# A minibinder against the helical face of ribosomal protein L7ae

The only phenylalanine in the target, 50S ribosomal protein L7ae from Tumebacillus, sits in a patch of leucine, alanine and glycine bordered by arginines. A 75-residue minibinder covers this patch with two strands and a helix. All structures and binding outcomes here are computed, not measured.

Target sequence: MNDGRIYNLLGLAMRAGALTAGNDACMSSVRSGKAALAVIASDTGGNAKKKYADKCKHYGVPLVELGTKDSLGHAVGKAQNAILVLTDRGFAHRILQLTGENIGGEAH

Starting binder: MSKEELIKKLKELIEEYKDKSEYAEFYLNPDGTLMYKSKKTGKSFEVIEMPVSELSLEDLIEIYEMVKSILEGNQ

Here is the predicted structure of the unmutated complex.
Amino acid sequence: MNDGRIYNLLGLAMRAGALTAGNDACMSSVRSGKAALAVIASDTGGNAKKKYADKCKHYGVPLVELGTKDSLGHAVGKAQNAILVLTDRGFAHRILQLTGENIGGEAH
Amino acid sequence: MSKEELIKKLKELIEEYKDKSEYAEFYLNPDGTLMYKSKKTGKSFEVIEMPVSELSLEDLIEIYEMVKSILEGNQ
Repeated sequence: MNDGRIYNLLGLAMRAGALTAGNDACMSSVRSGKAALAVIASDTGGNAKKKYADKCKHYGVPLVELGTKDSLGHAVGKAQNAILVLTDRGFAHRILQLTGENIGGEAH
Repeated sequence: MSKEELIKKLKELIEEYKDKSEYAEFYLNPDGTLMYKSKKTGKSFEVIEMPVSELSLEDLIEIYEMVKSILEGNQ
């Protein structure tokens, strides 16, 4: 239930045109200043995680690690997806808020 | 807090930001369905496929908090 809040928000963001998916498009958004938040799947390879961590740090883009390629893909209508970028500050703000609520502590 | 009070708060929140939000617009259809209008695509779509009065209190709280966070985060 609580895990679904972030995924529902990702789906809404995709429909709203506030979300970019795919490696090239996401990297371009981070480098151009359009990215408000980057989201990377936990099962993404270490080299890719390092690359996005370095670029996000360089360009001042928050980066959160959550979900899997399967779950992130499903949220945006794909089989798999390793990286997403939120380009709308409101959607990014809510996702950051939810990750900061320590959702694991509410598991019942 | 009752669902009726929370729906009232949601309506007030939407009205408060109606003229302030240039990036996203939330509104209620006459049947009570919460809509989102994308500034990027110009399209409107249902946030949830039912009137907000039909949500559980728990789900309505989550919808309210989502709308509030999105609108405030775009200030």

At the start, Y36 and F45 on the binder's strands lie against target A16, with Y36 also reaching F91 and F45 reaching L12 and R15. On the binder's second helix, M66 meets target L9 and L12, and I70 rests on G90 and F91. Each trial mutates the best design so far, called the current lead.

## The strands and the neighbouring helix

In trial 1, E46->Y + S69->N is predicted to impair binding. Binder E46, on the third strand, hydrogen bonds through its backbone to target R15, while S69, on the helix, lies against target R94 and bonds to Q97. The mutant cannot be placed reliably on the target, so neither mutation can be singled out.

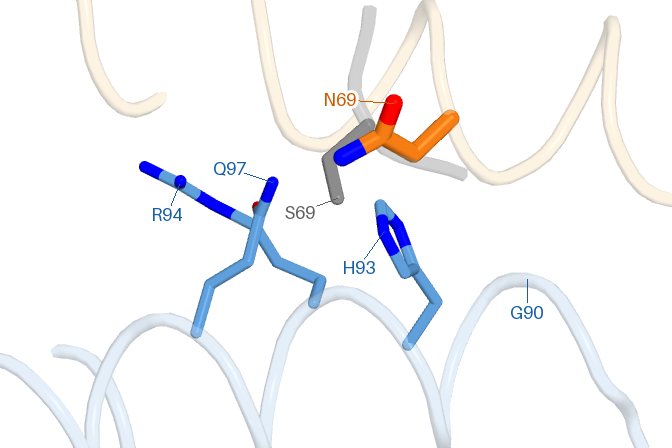
Binder S69->N beside target G90, H93, R94 and Q97, with the old side chain gray, the new one orange and target residues blue. Only one of the repeated predictions is pictured each time, with dashes for its possible hydrogen bonds; some don't hold up in repeat predictions, and the text doesn't count them.

If the binder acquires Y36->F + E46->I, as in trial 2, the complex is expected to be less stable. The ring that meets target A16 and F91 loses its hydroxyl, and the position bonded to R15 loses its negative charge. Either could matter, but the mutant's binding geometry is uncertain.

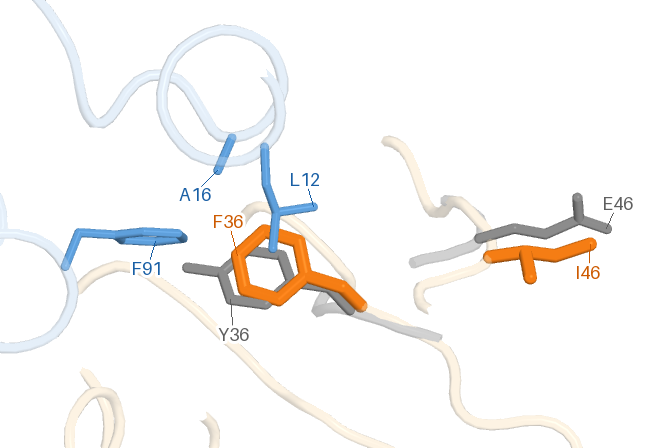
Binder Y36->F + E46->I with target L12, A16 and F91.

Against the current lead, V47->A in trial 3 likely loses on predicted binding. This loop valine only grazes target L12 and R15, yet the alanine variant has no dependable placement. The contacts do not explain this, though valine may help support the binder's own structure.

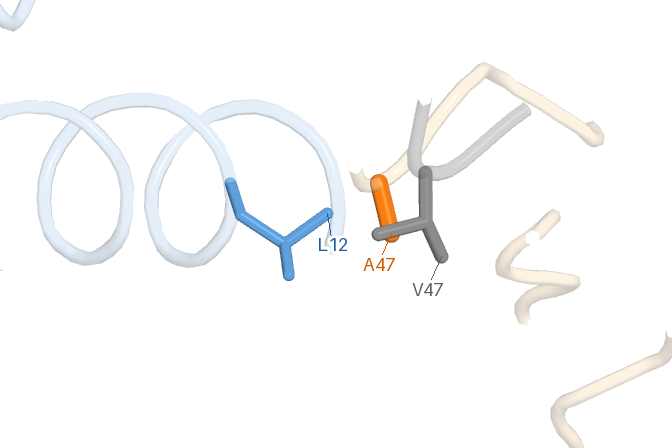
Binder V47->A near target L12.

The modelled complex bearing F45->H + I70->A, in trial 4, is likely looser than with the current lead. A more polar ring replaces the one covering target L12, R15 and A16, and a methyl group replaces the branched chain over G90 and F91. Lost nonpolar packing is a plausible cause, although no trustworthy arrangement emerges to show it. The starting design remains the lead.

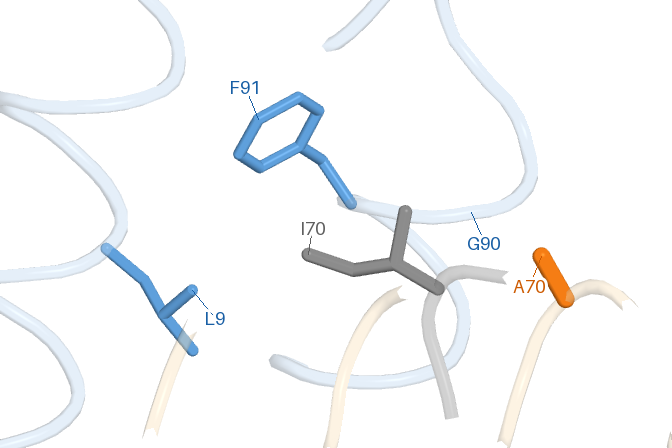
Binder I70->A with target L9, G90 and F91.

## Along the second helix

In trial 5, S38->N + G73->Y is predicted to improve binding. On the second strand, N38 gives up serine's hydrogen bond to the backbone of target A16 and hardly meets that residue. Near the helix end, where glycine offers little contact, Y73 lies against target R89 and H93, bonding to the former through its own backbone and also to the latter.

Binder E65 now meets target R94, S69 trades its Q97 bond for bonds to the G90 and R94 backbones, and N74 loses its bond to G90. The added contact at 73 may help, but the two mutations are not separated, and both enter the lead.

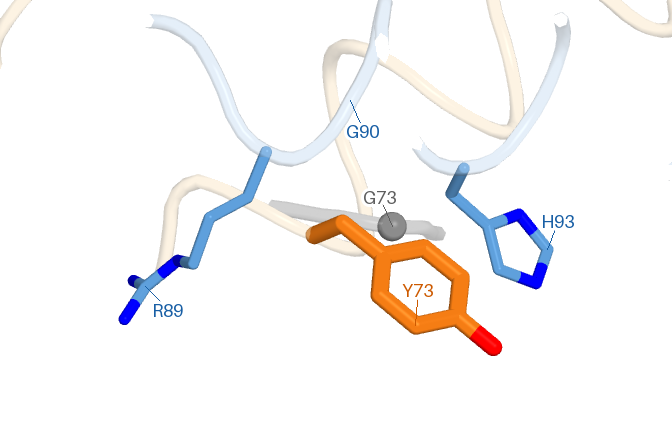
Binder G73->Y beside target R89, G90 and H93.

With E46->R + Y73->W, in trial 6, the complex is expected to be about as stable as before. Binder R46 keeps the bond to target R15 despite the charge reversal, as a backbone interaction can. W73 retains packing and a hydrogen bond with target H93 but lets go of R89. The lead is unchanged.

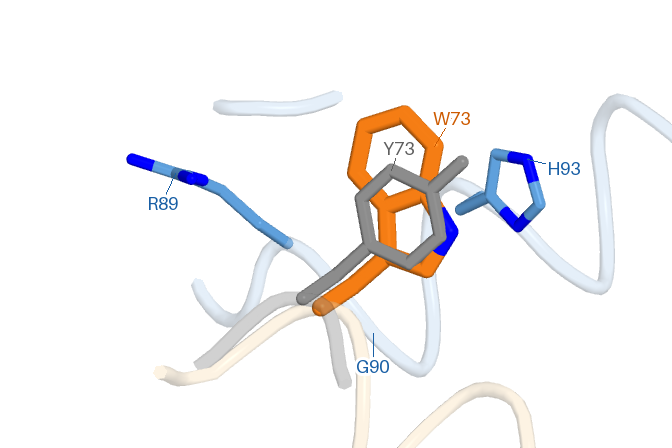
Binder Y73->W beside target R89, G90 and H93.

Against the current lead, E46->Y + M66->R in trial 7 likely loses heavily on predicted binding, and the binder's position becomes uncertain. Its flexible, nonpolar M66 suits target L9 and L12, whereas arginine would bring a charge to those leucines, close to target R5. That is a reasonable suspect, but E46->Y also appears in the losing pair of trial 1 and may contribute.

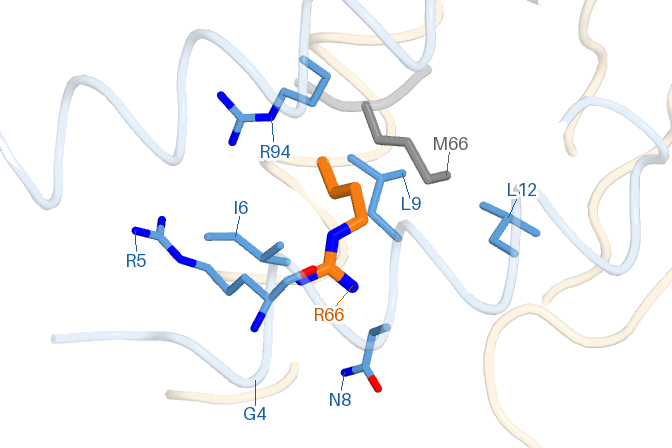
Binder M66->R among target residues including R5, L9, L12 and R94.

The modelled complex bearing S69->D + Y73->A, in trial 8, is likely far looser than with the current lead. In the lead, binder S69 bonds to target H93 and to the G90 and R94 backbones. Aspartate cannot donate a hydrogen bond as serine does, and alanine removes the ring against target R89 and H93. With no reliable structure for the mutant, their shares of the loss are unknown.

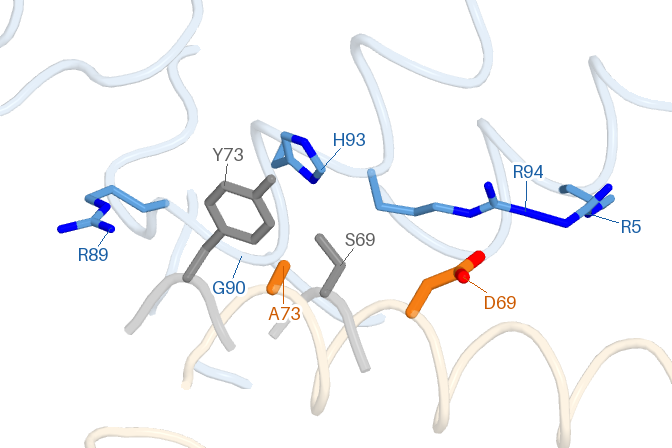
Binder S69->D + Y73->A with target R5, R89, G90, H93 and R94.

## Around target A16 and the adjoining loops

In trial 9, Y36->L is predicted to improve binding, and it joins the lead. Both side chains rest on target A16, so the contact changes lie elsewhere. Binder N38 now meets A16 and bonds to the backbone of target R15, and binder Y23 reaches D88. Meanwhile binder E65 leaves R94, and S69 loses its bonds to G90 and H93. The smaller leucine may let the strand settle closer while keeping a nonpolar surface.

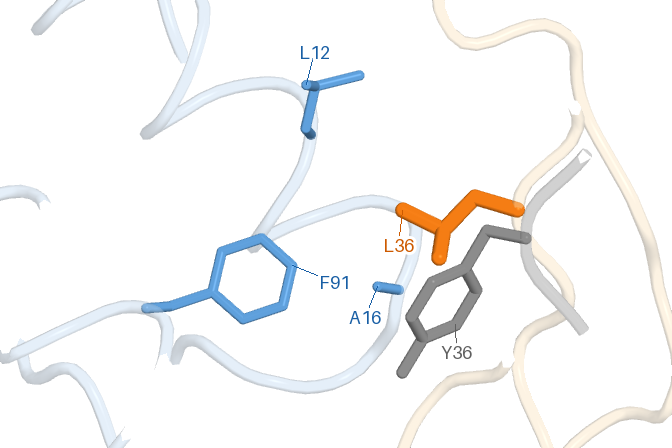
Binder Y36->L with target L12, A16 and F91.

If the binder acquires Y23->K + E65->W, as in trial 10, the complex is expected to be more stable. Loop position 23 shifts its packing from target D88 to T87, while W65, like the glutamate before it, only skims target R94. Lysine may benefit from the nearby negative charge of D88, but the contacts offer no clear explanation. Both mutations carry forward.

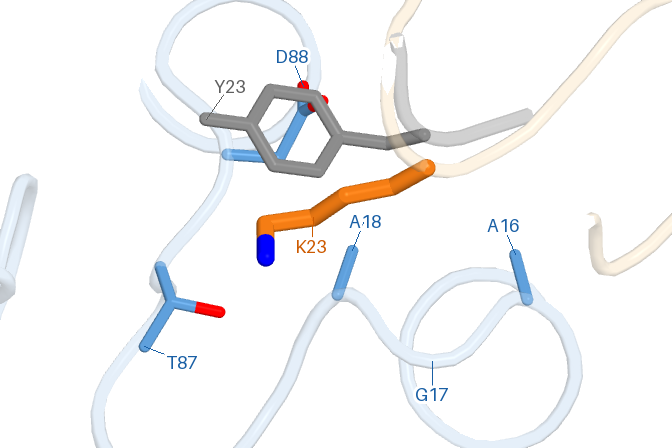
Binder Y23->K near target A16, G17, A18, T87 and D88.

Against the current lead, F45->Y + E62->S in trial 11 likely loses by a wide margin on predicted binding. Y45 keeps target R15 but comes away from L12 and A16. Serine, short and neutral, cannot reproduce the salt bridges from binder E62 to target R5 and R94. Binder L36 picks up L12, and K23 swaps packing on T87 for a bond to its backbone, apparently without making up the loss.

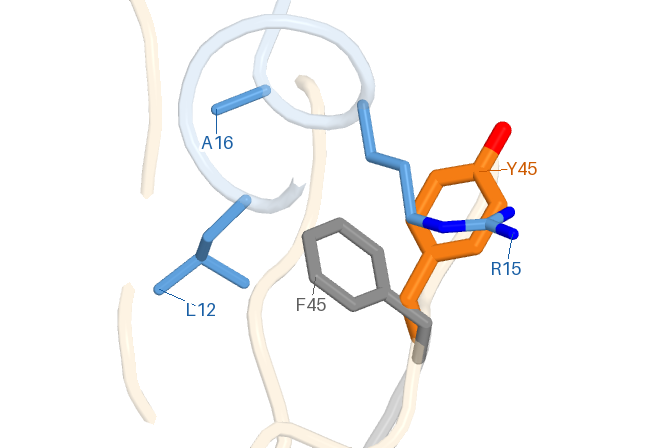
Binder F45->Y with target L12, R15 and A16.

The modelled complex bearing F45->Y + V47->A, in trial 12, is likely much looser than with the current lead. Y45 again retains only target R15, and binder K23 makes the same swap at T87. Position 47 stays at the fringe of target L12 with either side chain, but the earlier setback with V47->A alone suggests that it may add to the cost.

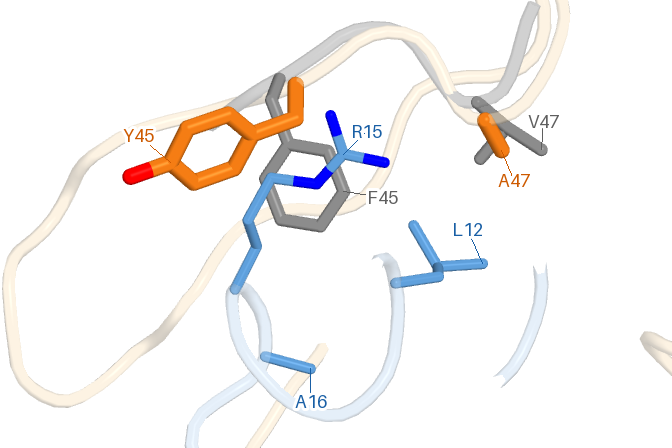
Binder F45->Y + V47->A with target L12, R15 and A16.

## The rim at target D88 and H93

In trial 13, K20->S + Y73->G is predicted to improve binding, and the pair enters the lead. Loop position 20 has no lasting contact with the target before or after, and glycine surrenders the packing against target R89 and H93. Target D88 changes hydrogen bond partner from binder N74 to S21. This hints at a shift toward the binder's loop, though contacts at the mutated positions do not account for the gain.

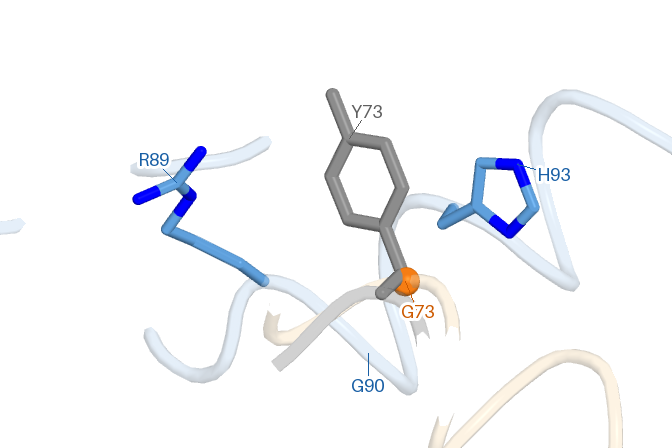
Binder Y73->G beside target R89, G90 and H93.

With A24->M + G73->Y, in trial 14, the complex is expected to be far less stable. On the first strand, A24 scarcely reaches target A16 and F91, whereas M24 presses against D88 and F91. Y73 meets target H93. The bond to D88 reverts from binder S21 to N74, and K23 loses T87, so the added bulk may be displacing the binder's loop.

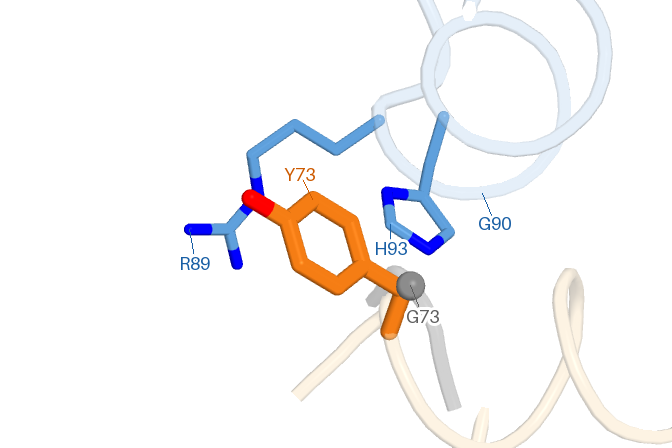
Binder G73->Y with target R89, G90 and H93.

Against the current lead, G73->Y alone, in trial 15, likely loses on predicted binding. The ring covers target R89, G90 and H93, binder L36 gains F91, and N74 bonds to D88, so lost contacts are not the explanation. Glycine is preferred in this background. The gain in trial 5 may therefore come from S38->N, or tyrosine's value may depend on the surrounding sequence.

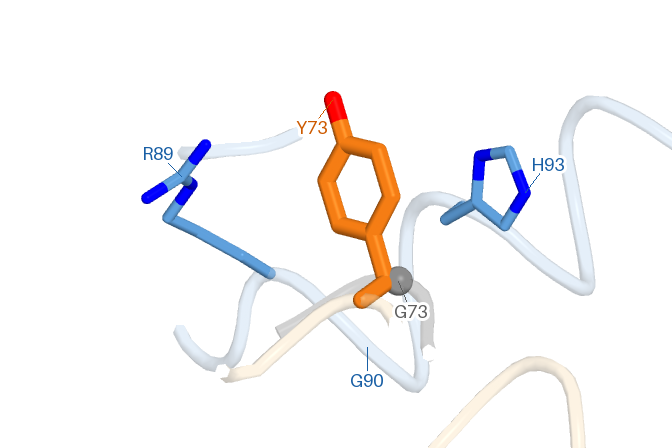
Binder G73->Y next to target R89, G90 and H93.

## The patch at target L12

The modelled complex bearing F45->Y alone, in trial 16, is likely looser than with the current lead. As in both paired trials, tyrosine keeps target R15 and loses L12 and A16. Binder L36 reaches L12 and N74 bonds to target D88, apparently too little to compensate. The added hydroxyl probably suits this nonpolar patch poorly, a reading that also fits the polar histidine of trial 4.

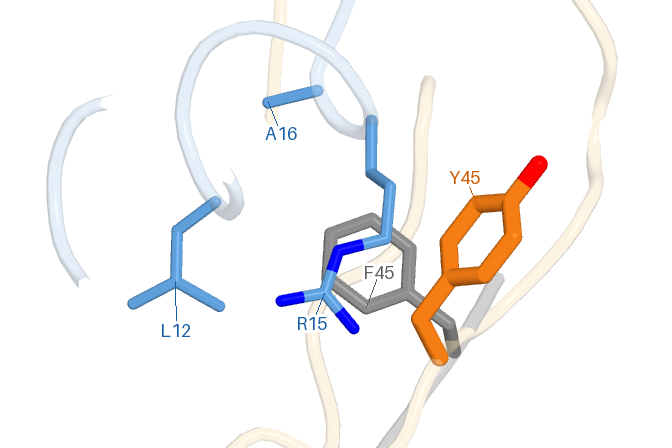
Binder F45->Y beside target L12, R15 and A16.

## The interface as a whole

The best design overall comes from trial 13 and is predicted to bind far better than the start. It carries K20->S + Y23->K + Y36->L + S38->N + E65->W, with position 73 back at glycine.

Final binder: MSKEELIKKLKELIEEYKDSSEKAEFYLNPDGTLMLKNKKTGKSFEVIEMPVSELSLEDLIEIYWMVKSILEGNQ

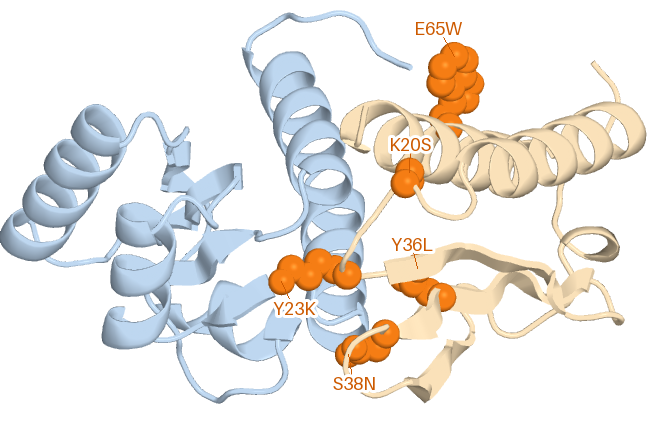
The final complex, with the target pale blue, the binder pale orange and side chains that differ from the start as orange spheres.

The predictions favor a nonpolar centre on the binder: phenylalanine at 45 over target L12, R15 and A16, and leucine rather than tyrosine at 36 against A16. Single mutations support both choices, as well as valine over alanine at 47 and, in the final background, glycine over tyrosine at 73. Binder M66 on target L9 and L12, and I70 on G90, F91 and R94, complete the centre, though both are tested only in pairs.

Around it, the favored design matches the target's polar rim. Binder E62 forms salt bridges with target R5 and R94, and the small S69 bonds to H93, R94 and Q97. Binder N38 and N74 bond to the target backbone at R15 and G90, respectively. The binder's S21 and K23 engage the target loop at T87 and D88, and W65 meets target H108. None of these rim contributions is isolated.

The predictions argue against a polar ring at 45 and, from paired mutations only, against arginine at 66, aspartate or asparagine at 69, alanine at 70, a bulky residue at 24 and loss of the acid at 62. They also caution against enlarging a side chain merely to add contact.